Reading a nanobody interface with a PqqD family protein

The surface covered here has two adjoining parts, a stretch of β-strands and a helical patch beside it, both rich in nonpolar side chains. It belongs to a PqqD family protein from an Alphaproteobacteria bacterium, and the binder is a nanobody of 120 residues.

Target sequence: MALLRRNPDMTVTTLEDGTFVVDPSTQAIFYLDTLAGGVWTALAEPMSAADLEALLLDAFPDRPRDTIIADLTALLRSMTERGLLLTSSD

Starting nanobody: QVKLQQSGGGLVQPGGSLRLSCAASESVFFNYSWGWYRQAPGNQRELVATIIDEELIKYADSVKGRFTISRDNAKNTVYLQMNNLEPGDTAVYYCNLQNIRLLRPIEDYWGQGTQVTVSS

Backbone model:
């Protein structure tokens, strides 16, 4: 089972318009919307994708569940591909 | 999809100034960060400056205090004001848009490049 975690090399800047993650090695900048911000916050400790999904479904009860699941799946793939999240095997 | 058209550049003496411009073919606000990069012959392309808004601007150490990045959202244009130019600033300068939205494809757009030459 793979665990997801924040890439510790990323820096976070919170501005009036929202939270941004910066990769200091490339200076790439990414905006964290509400769901992505929730993912980032939840991953203060490593979590499996399944546990993260359950947590976020509980955290956003007013959003359609199918929408959360689909967006989370795509989001985790994107964040991993861009190096914001790391994976580790147990 | 997005086309970037650069202007400005040229030959200048040390201590001189130039302003580079880069216009996008369509609105890019809040989907991309703007950047300026430069590449001298035989070197890798290096970051000069990036901007999302007035609160999130980054400069390379070598240009801090001399170069200023700014944008005009109404014209979909970014600028690089280059002051107190040195021979080491000689390079082809490229503007760039980098996607900041996590659920959009990983893709960047690059301008065509403009030569800046600083010579005594």
């Amino acid at each position: 089972m793979a665990l997801l975690r924040r890439n510790p090399d990323m820096t976070v800047t919170t501005l009036e318009d929202g939270t941004f993650v910066v990769d200091p090695s490339t200076q790439a900048i990414f905006y964290l919307d509400t769901l992505a911000g929730g993912v980032w916050t939840a991953l203060a400790e490593p979590m499996s994708a399944a546990d993260l999904e359950a947590l976020l479904l509980d955290a956003f009860p007013d959003r359609p569940r199918d929408t959360i699941i689909a967006d989370l799946t795509a989001l985790l793939r994107s964040m991993t591909e861009r190096g914001l999240l790391l994976t580790s095997s147990d | 999809q997005v086309k970037l058209q650069q202007s400005g550049g040229g030959l200048v003496q040390p201590g001189g100034s130039l302003r580079l411009s880069c216009a996008a073919s369509e609105s890019v606000f809040f989907n991309y960060s703007w950047g300026w990069y430069r590449q001298a012959p035989g070197n890798q392309r290096e970051l000069v400056a990036t901007i999302i808004d007035e609160e999130l601007i980054k400069y390379a150490d070598s240009v801090k205090g001399r170069f200023t990045i700014s944008r005009d959202n109404a014209k979909n244009t970014v600028y690089l004001q280059m002051n107190n130019l040195e021979p080491g600033d000689t390079a082809v300068y490229y503007c760039n848009l980098q996607n900041i939205r996590l659920l959009r494809p990983i893709e960047d757009y690059w301008g065509q490049g403009t030569q800046v030459t600083v010579s005594s």

All structures here are modeled rather than measured, so every effect on binding is a prediction. Numbering runs sequentially along each chain, without an antibody scheme. Each variant puts one substitution into the incumbent, the best nanobody so far, and is compared with it.

What happens when L102Q puts an amide in the CDR3 loop?

Prediction: The variant ranks far worse. The binder's L102 rests against target F30, L75 and M79, with a backbone hydrogen bond to target S78. With glutamine, the model finds no reliable binding arrangement, plausibly because a polar group is costly to bury among these oily neighbors.

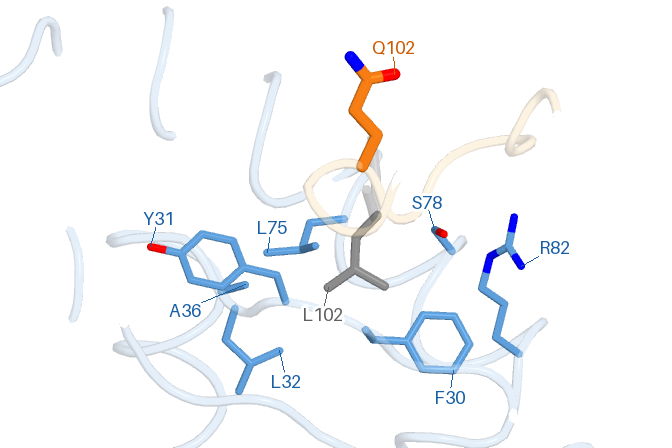
L102Q near target F30, L75 and S78, with the old side chain gray, the new one orange and target residues blue. These views use one predicted model apiece and draw its polar contacts as dashes; only those that persist from model to model count as bonds in the text.

How does lysine fare at the same position, in L102K?

Prediction: Predicted affinity falls steeply, again without a dependable pose. Lysine has a hydrocarbon stem, but its charged tip needs water or a partner, which leucine's nonpolar contacts are unlikely to supply.

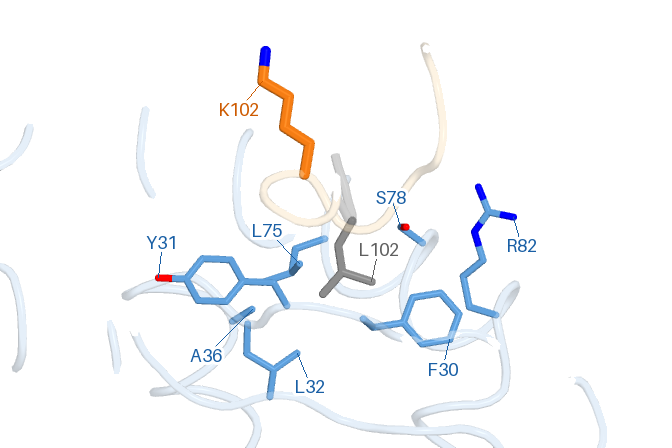
L102K with target F30, L32, L75 and S78.

What does L103W do one residue along?

Prediction: It is inferior by the score. The binder's L103 lies against helical target residues A74 and L75. Tryptophan may be too bulky there, though the modeled complex is too uncertain to show a clash.

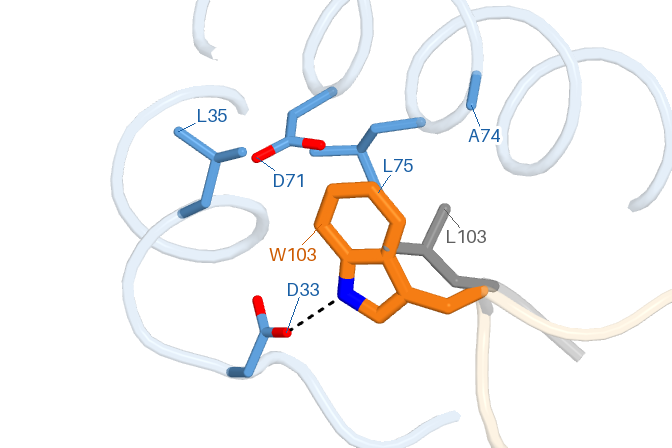
L103W beside target D71, A74 and L75.

Over on the strands, how does I52T in CDR2 compare?

Prediction: It ranks much worse. Isoleucine covers target F20 and I29, while the threonine variant has no convincing placement. Threonine keeps the branching but is smaller and more polar, so lost hydrophobic contact is a likely cause.

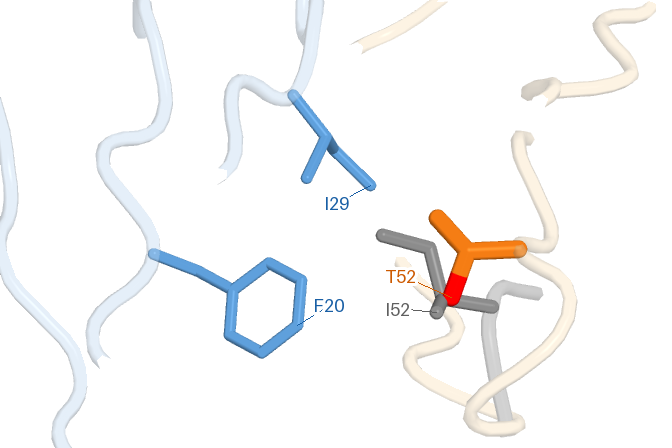
I52T with target F20 and I29.

What follows from trading a charge for a small hydrophobe in E55V?

Prediction: Predicted affinity falls. The binder's E55 leans on target L15, which might seem to invite valine, yet the variant cannot be placed with confidence.

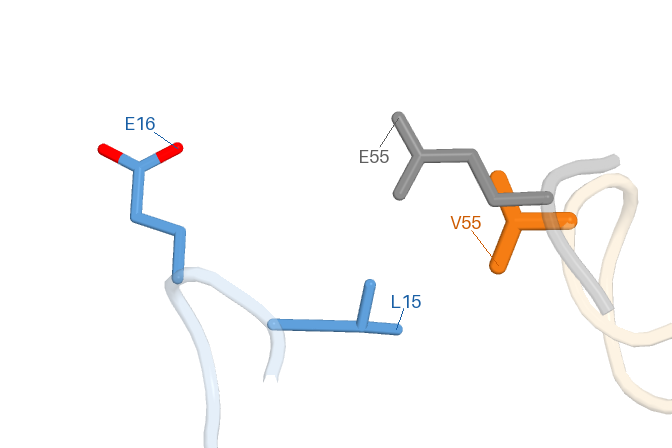
E55V next to target L15 and E16.

And what of an aromatic ring there, in E55Y?

Prediction: This also ranks worse, with the pose unresolved. Neither a small nor a large uncharged replacement matches glutamate, and its contact with target L15 does not explain why.

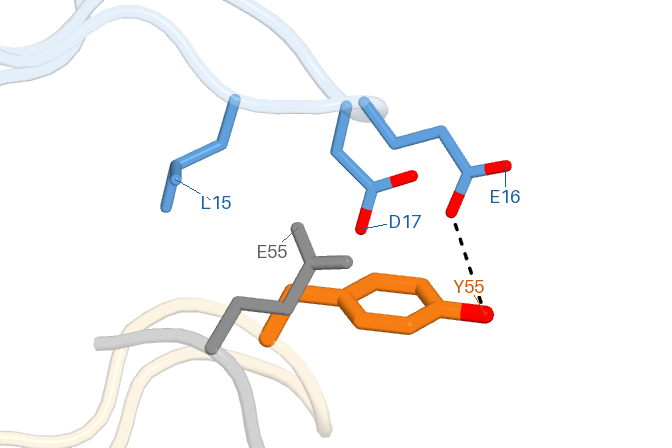
E55Y with target L15, E16 and D17.

Back in CDR3, what is the effect of I100Y?

Prediction: The variant is far inferior by the score. The binder's I100 touches target I29, and its backbone hydrogen-bonds to the backbone of target Y31. No trustworthy pose emerges with tyrosine, whose ring may not fit where the main chains come so close.

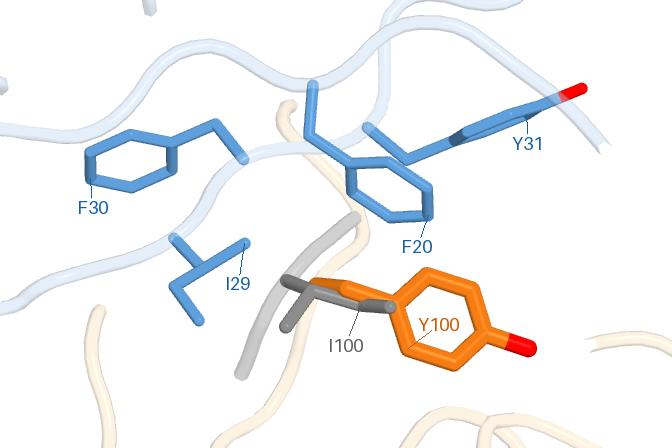
I100Y among target F20, I29, F30 and Y31.

How does a smaller side chain do, in I100T?

Prediction: It ranks worse, and its position on the target is uncertain. Threonine offers target I29 less nonpolar surface, which may matter in this incumbent, still the starting sequence.

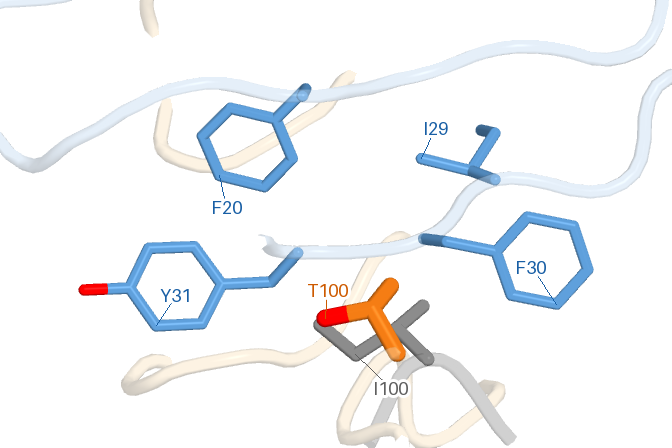
I100T in the starting nanobody, with target F20, I29, F30 and Y31.

What comes of making CDR3 more flexible with P105G?

Prediction: The ranking is about level, and the incumbent stays. Proline only grazes target R82, and glycine makes no lasting contact. The binder's R104 and I106 also lose their contacts with R82, suggesting that these contribute little.

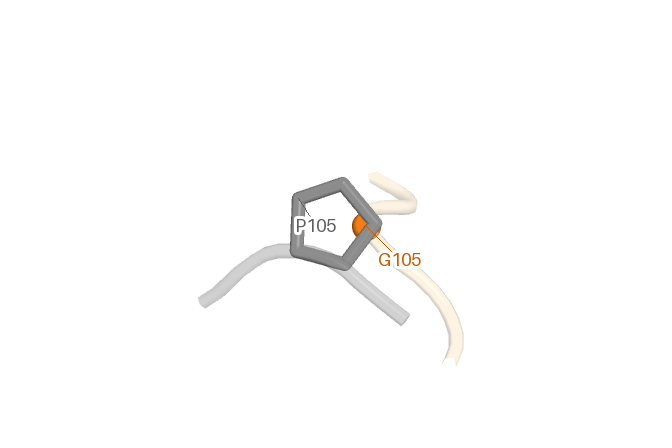
P105G, with no target residue close enough to draw.

What does rebranching a CDR2 side chain do, in L56I?

Prediction: Predicted affinity drops. The binder's L56 spans target L15, F20 and I29, whereas isoleucine yields no reliable complex. The two are about equally hydrophobic, so shape probably matters here.

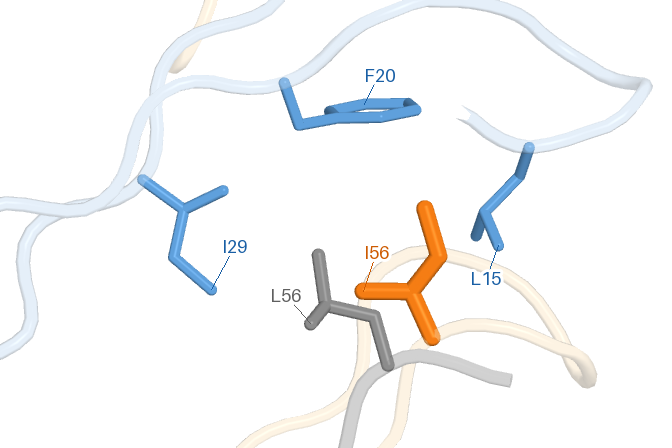
L56I with target L15, F20 and I29.

How does N31Y in CDR1 turn out?

Prediction: Predicted affinity rises, and this variant becomes the incumbent. Asparagine has no stable contact, and the new tyrosine just brushes the target's own Y31. Elsewhere, the binder's I100 gains contact with target F20 and F30, and binder D53 no longer sits near the like-charged target D17. Backbone hydrogen bonds from binder R101 and R104 to target R82 disappear. The benefit may come more from this resettling than from the ring's light touch.

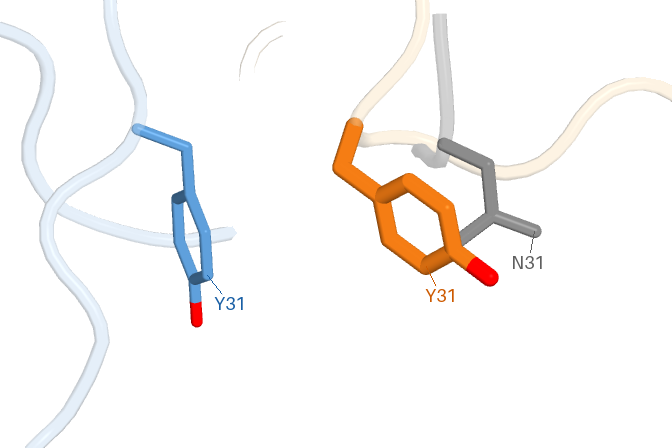
N31Y near target Y31, with the old binder laid onto the new pose.

What happens when K58L removes a charge from CDR2?

Prediction: The variant is superior by the score and is carried forward, together with N31Y. Lysine lies against target Q27. Leucine keeps that contact and adds target V22 and I29, while binder Y59 gains a backbone hydrogen bond to Q27. Leucine appears to extend the nonpolar cover over the strands.

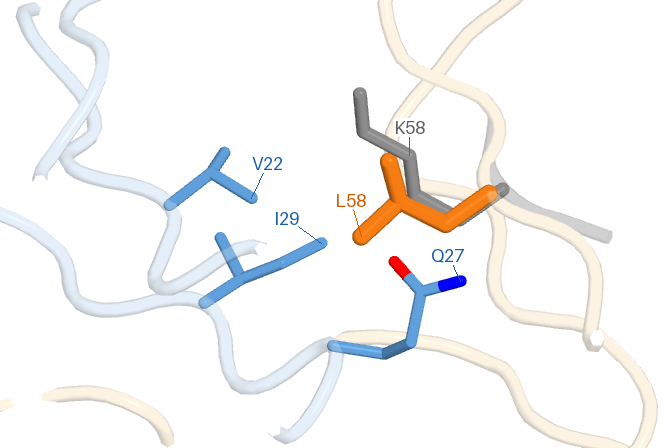
K58L with target V22, Q27 and I29.

With those substitutions in place, how does I100T fare?

Prediction: This time it ranks better, and it joins the incumbent. Isoleucine here contacts target F20, I29, F30 and Y31. Threonine retains I29, F30 and the backbone hydrogen bond to Y31, while binder I52 now reaches target L15. Perhaps a smaller residue lets the loops settle once other contacts support them. Whatever the cause, the same substitution gives opposite results in different backgrounds.

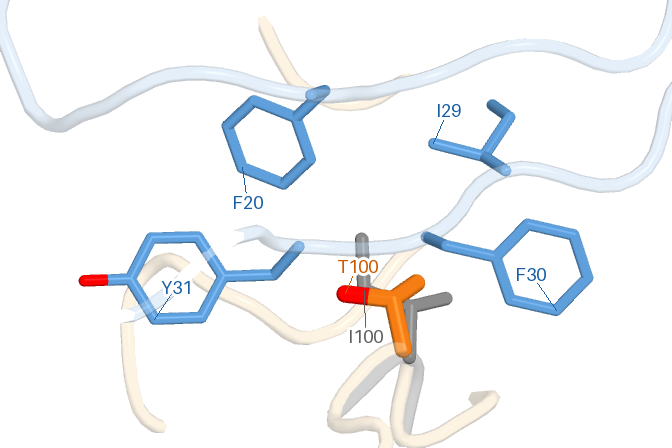
I100T in the nanobody carrying N31Y and K58L, with target F20, I29, F30 and Y31.

What is the effect of neutralizing a CDR3 arginine with R104Q?

Prediction: Predicted affinity is essentially unchanged, and the substitution is not kept. Neither residue holds a persistent contact with the target, so the charge seems dispensable.

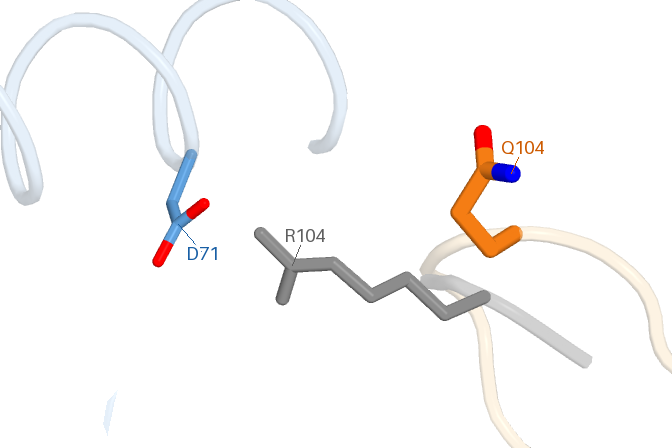
R104Q with target D71.

What does adding a hydrophobe to CDR1 do, in S33I?

Prediction: The variant ranks worse. Serine makes no regular contact, and isoleucine reaches target F20, but binder L56 loses both target F20 and I29. The new contact appears to displace more useful ones.

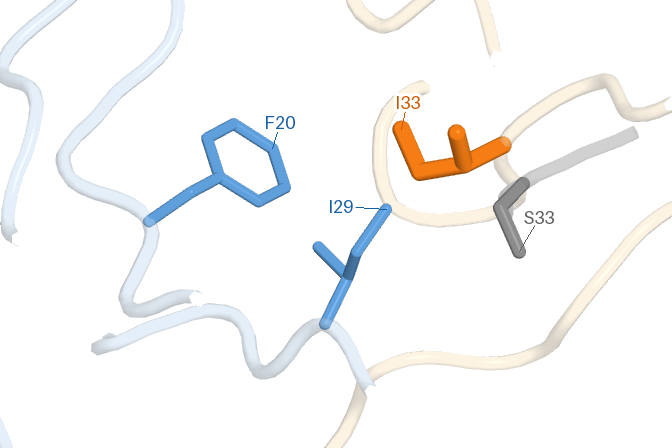
S33I beside target F20 and I29.

How does the neighboring substitution Y32E compare?

Prediction: Predicted affinity falls sharply. Neither side chain stays in contact with the target, yet the nanobody shifts. Binder F30 leaves target D17 and Y31, and binder L47 leaves target Q27, which now hydrogen-bonds with binder Y37 and R45. The tyrosine at position 32 may support the binding loops from within.

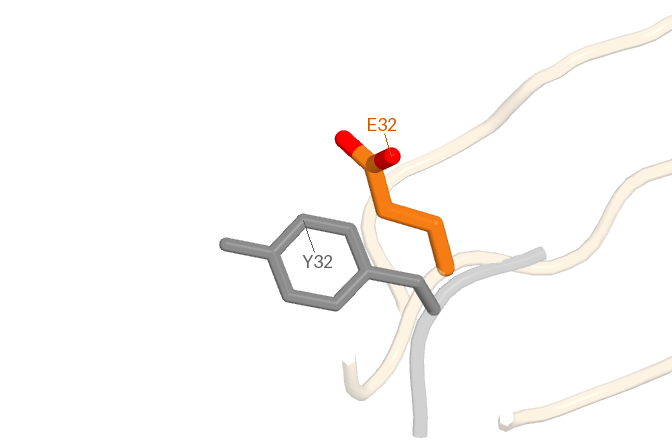
Y32E, with no target residue near enough to show.

What does trimming a methyl group do, in I106V?

Prediction: The score hardly moves, so the incumbent remains. In this background neither isoleucine nor valine engages the target consistently, which fits the neutral result.

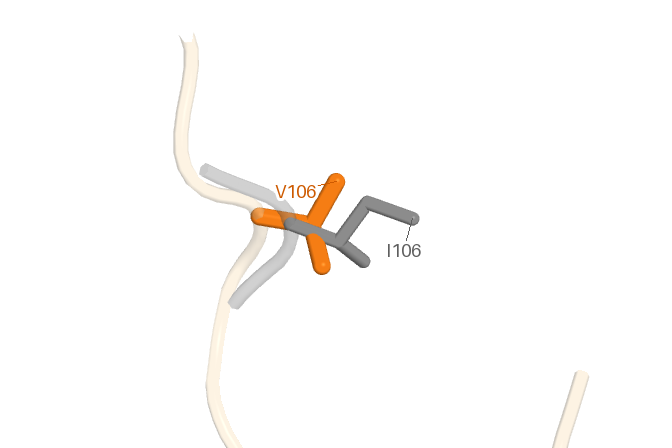
I106V, with no target residue within drawing range.

How does the helical patch respond to L102Y?

Prediction: The variant ranks far worse. Leucine now contacts target F30, L75, M79 and L84. Tyrosine keeps L75, M79 and the backbone bond to target S78, but exchanges F30 and L84 for target R82. Binder L103 also loses target D71 and A74. The ring probably fits too poorly, and a new salt bridge between binder R101 and target D33 does not compensate.

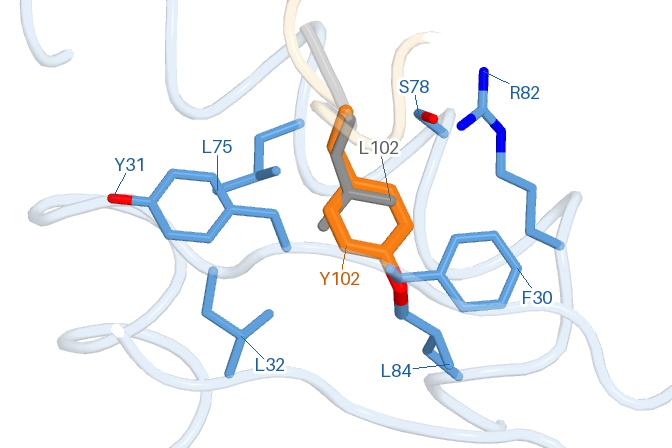
L102Y with target F30, L75, S78, R82 and L84.

And what happens with valine there, in L102V?

Prediction: It is inferior by the score. Valine preserves contact with target F30, L75 and M79, and its backbone hydrogen-bonds to target R82 as well as S78, but it no longer reaches target L84. Together, the variants at this position suggest a pocket that wants both leucine's nonpolar character and its size.

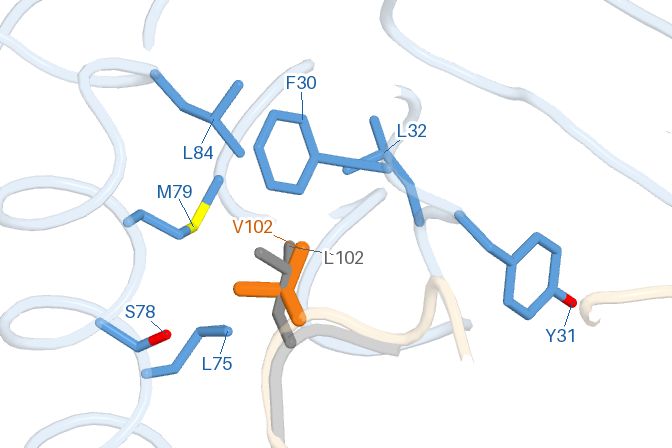
L102V with target F30, L75, M79 and L84.

The best design overall carries N31Y, K58L and I100T. It ranks far better than the start, and its interface is modeled with confidence.

Final nanobody: QVKLQQSGGGLVQPGGSLRLSCAASESVFFYYSWGWYRQAPGNQRELVATIIDEELILYADSVKGRFTISRDNAKNTVYLQMNNLEPGDTAVYYCNLQNTRLLRPIEDYWGQGTQVTVSS

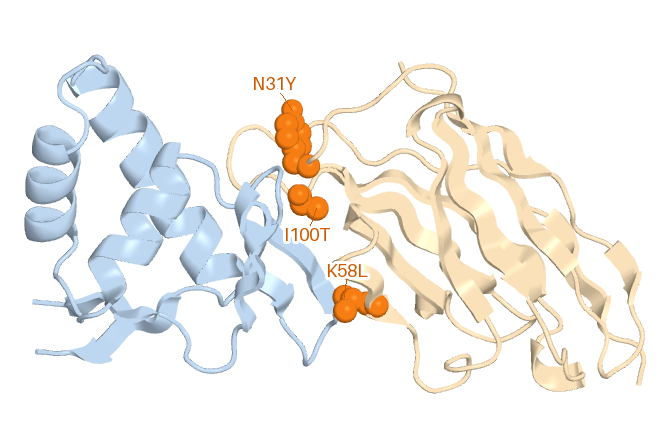
The final complex, with the target pale blue, the binder pale orange and the side chains that differ from the start as orange spheres.

What does this target want from a binder? The predictions favor closely fitted aliphatic side chains on both parts of its surface. Binder I52, L56 and L58 cover the strand patch of target L15, F20, V22 and I29. Binder L102 sits among target F30, L75, M79 and L84, with L103 alongside on the helix. Between these patches, binder position 100 pairs its backbone with target Y31 and needs a compact side chain, with threonine favored only once N31Y and K58L are present.

The predictions also favor tyrosine at binder positions 31 and 32 and glutamate at 55, while the substitutions tried at 104 to 106 make little difference. They weigh against polar or shortened side chains at 52 and 102, large rings at 100, 102 and 103, altered branching at 56, and added bulk at 33 that competes with existing contacts.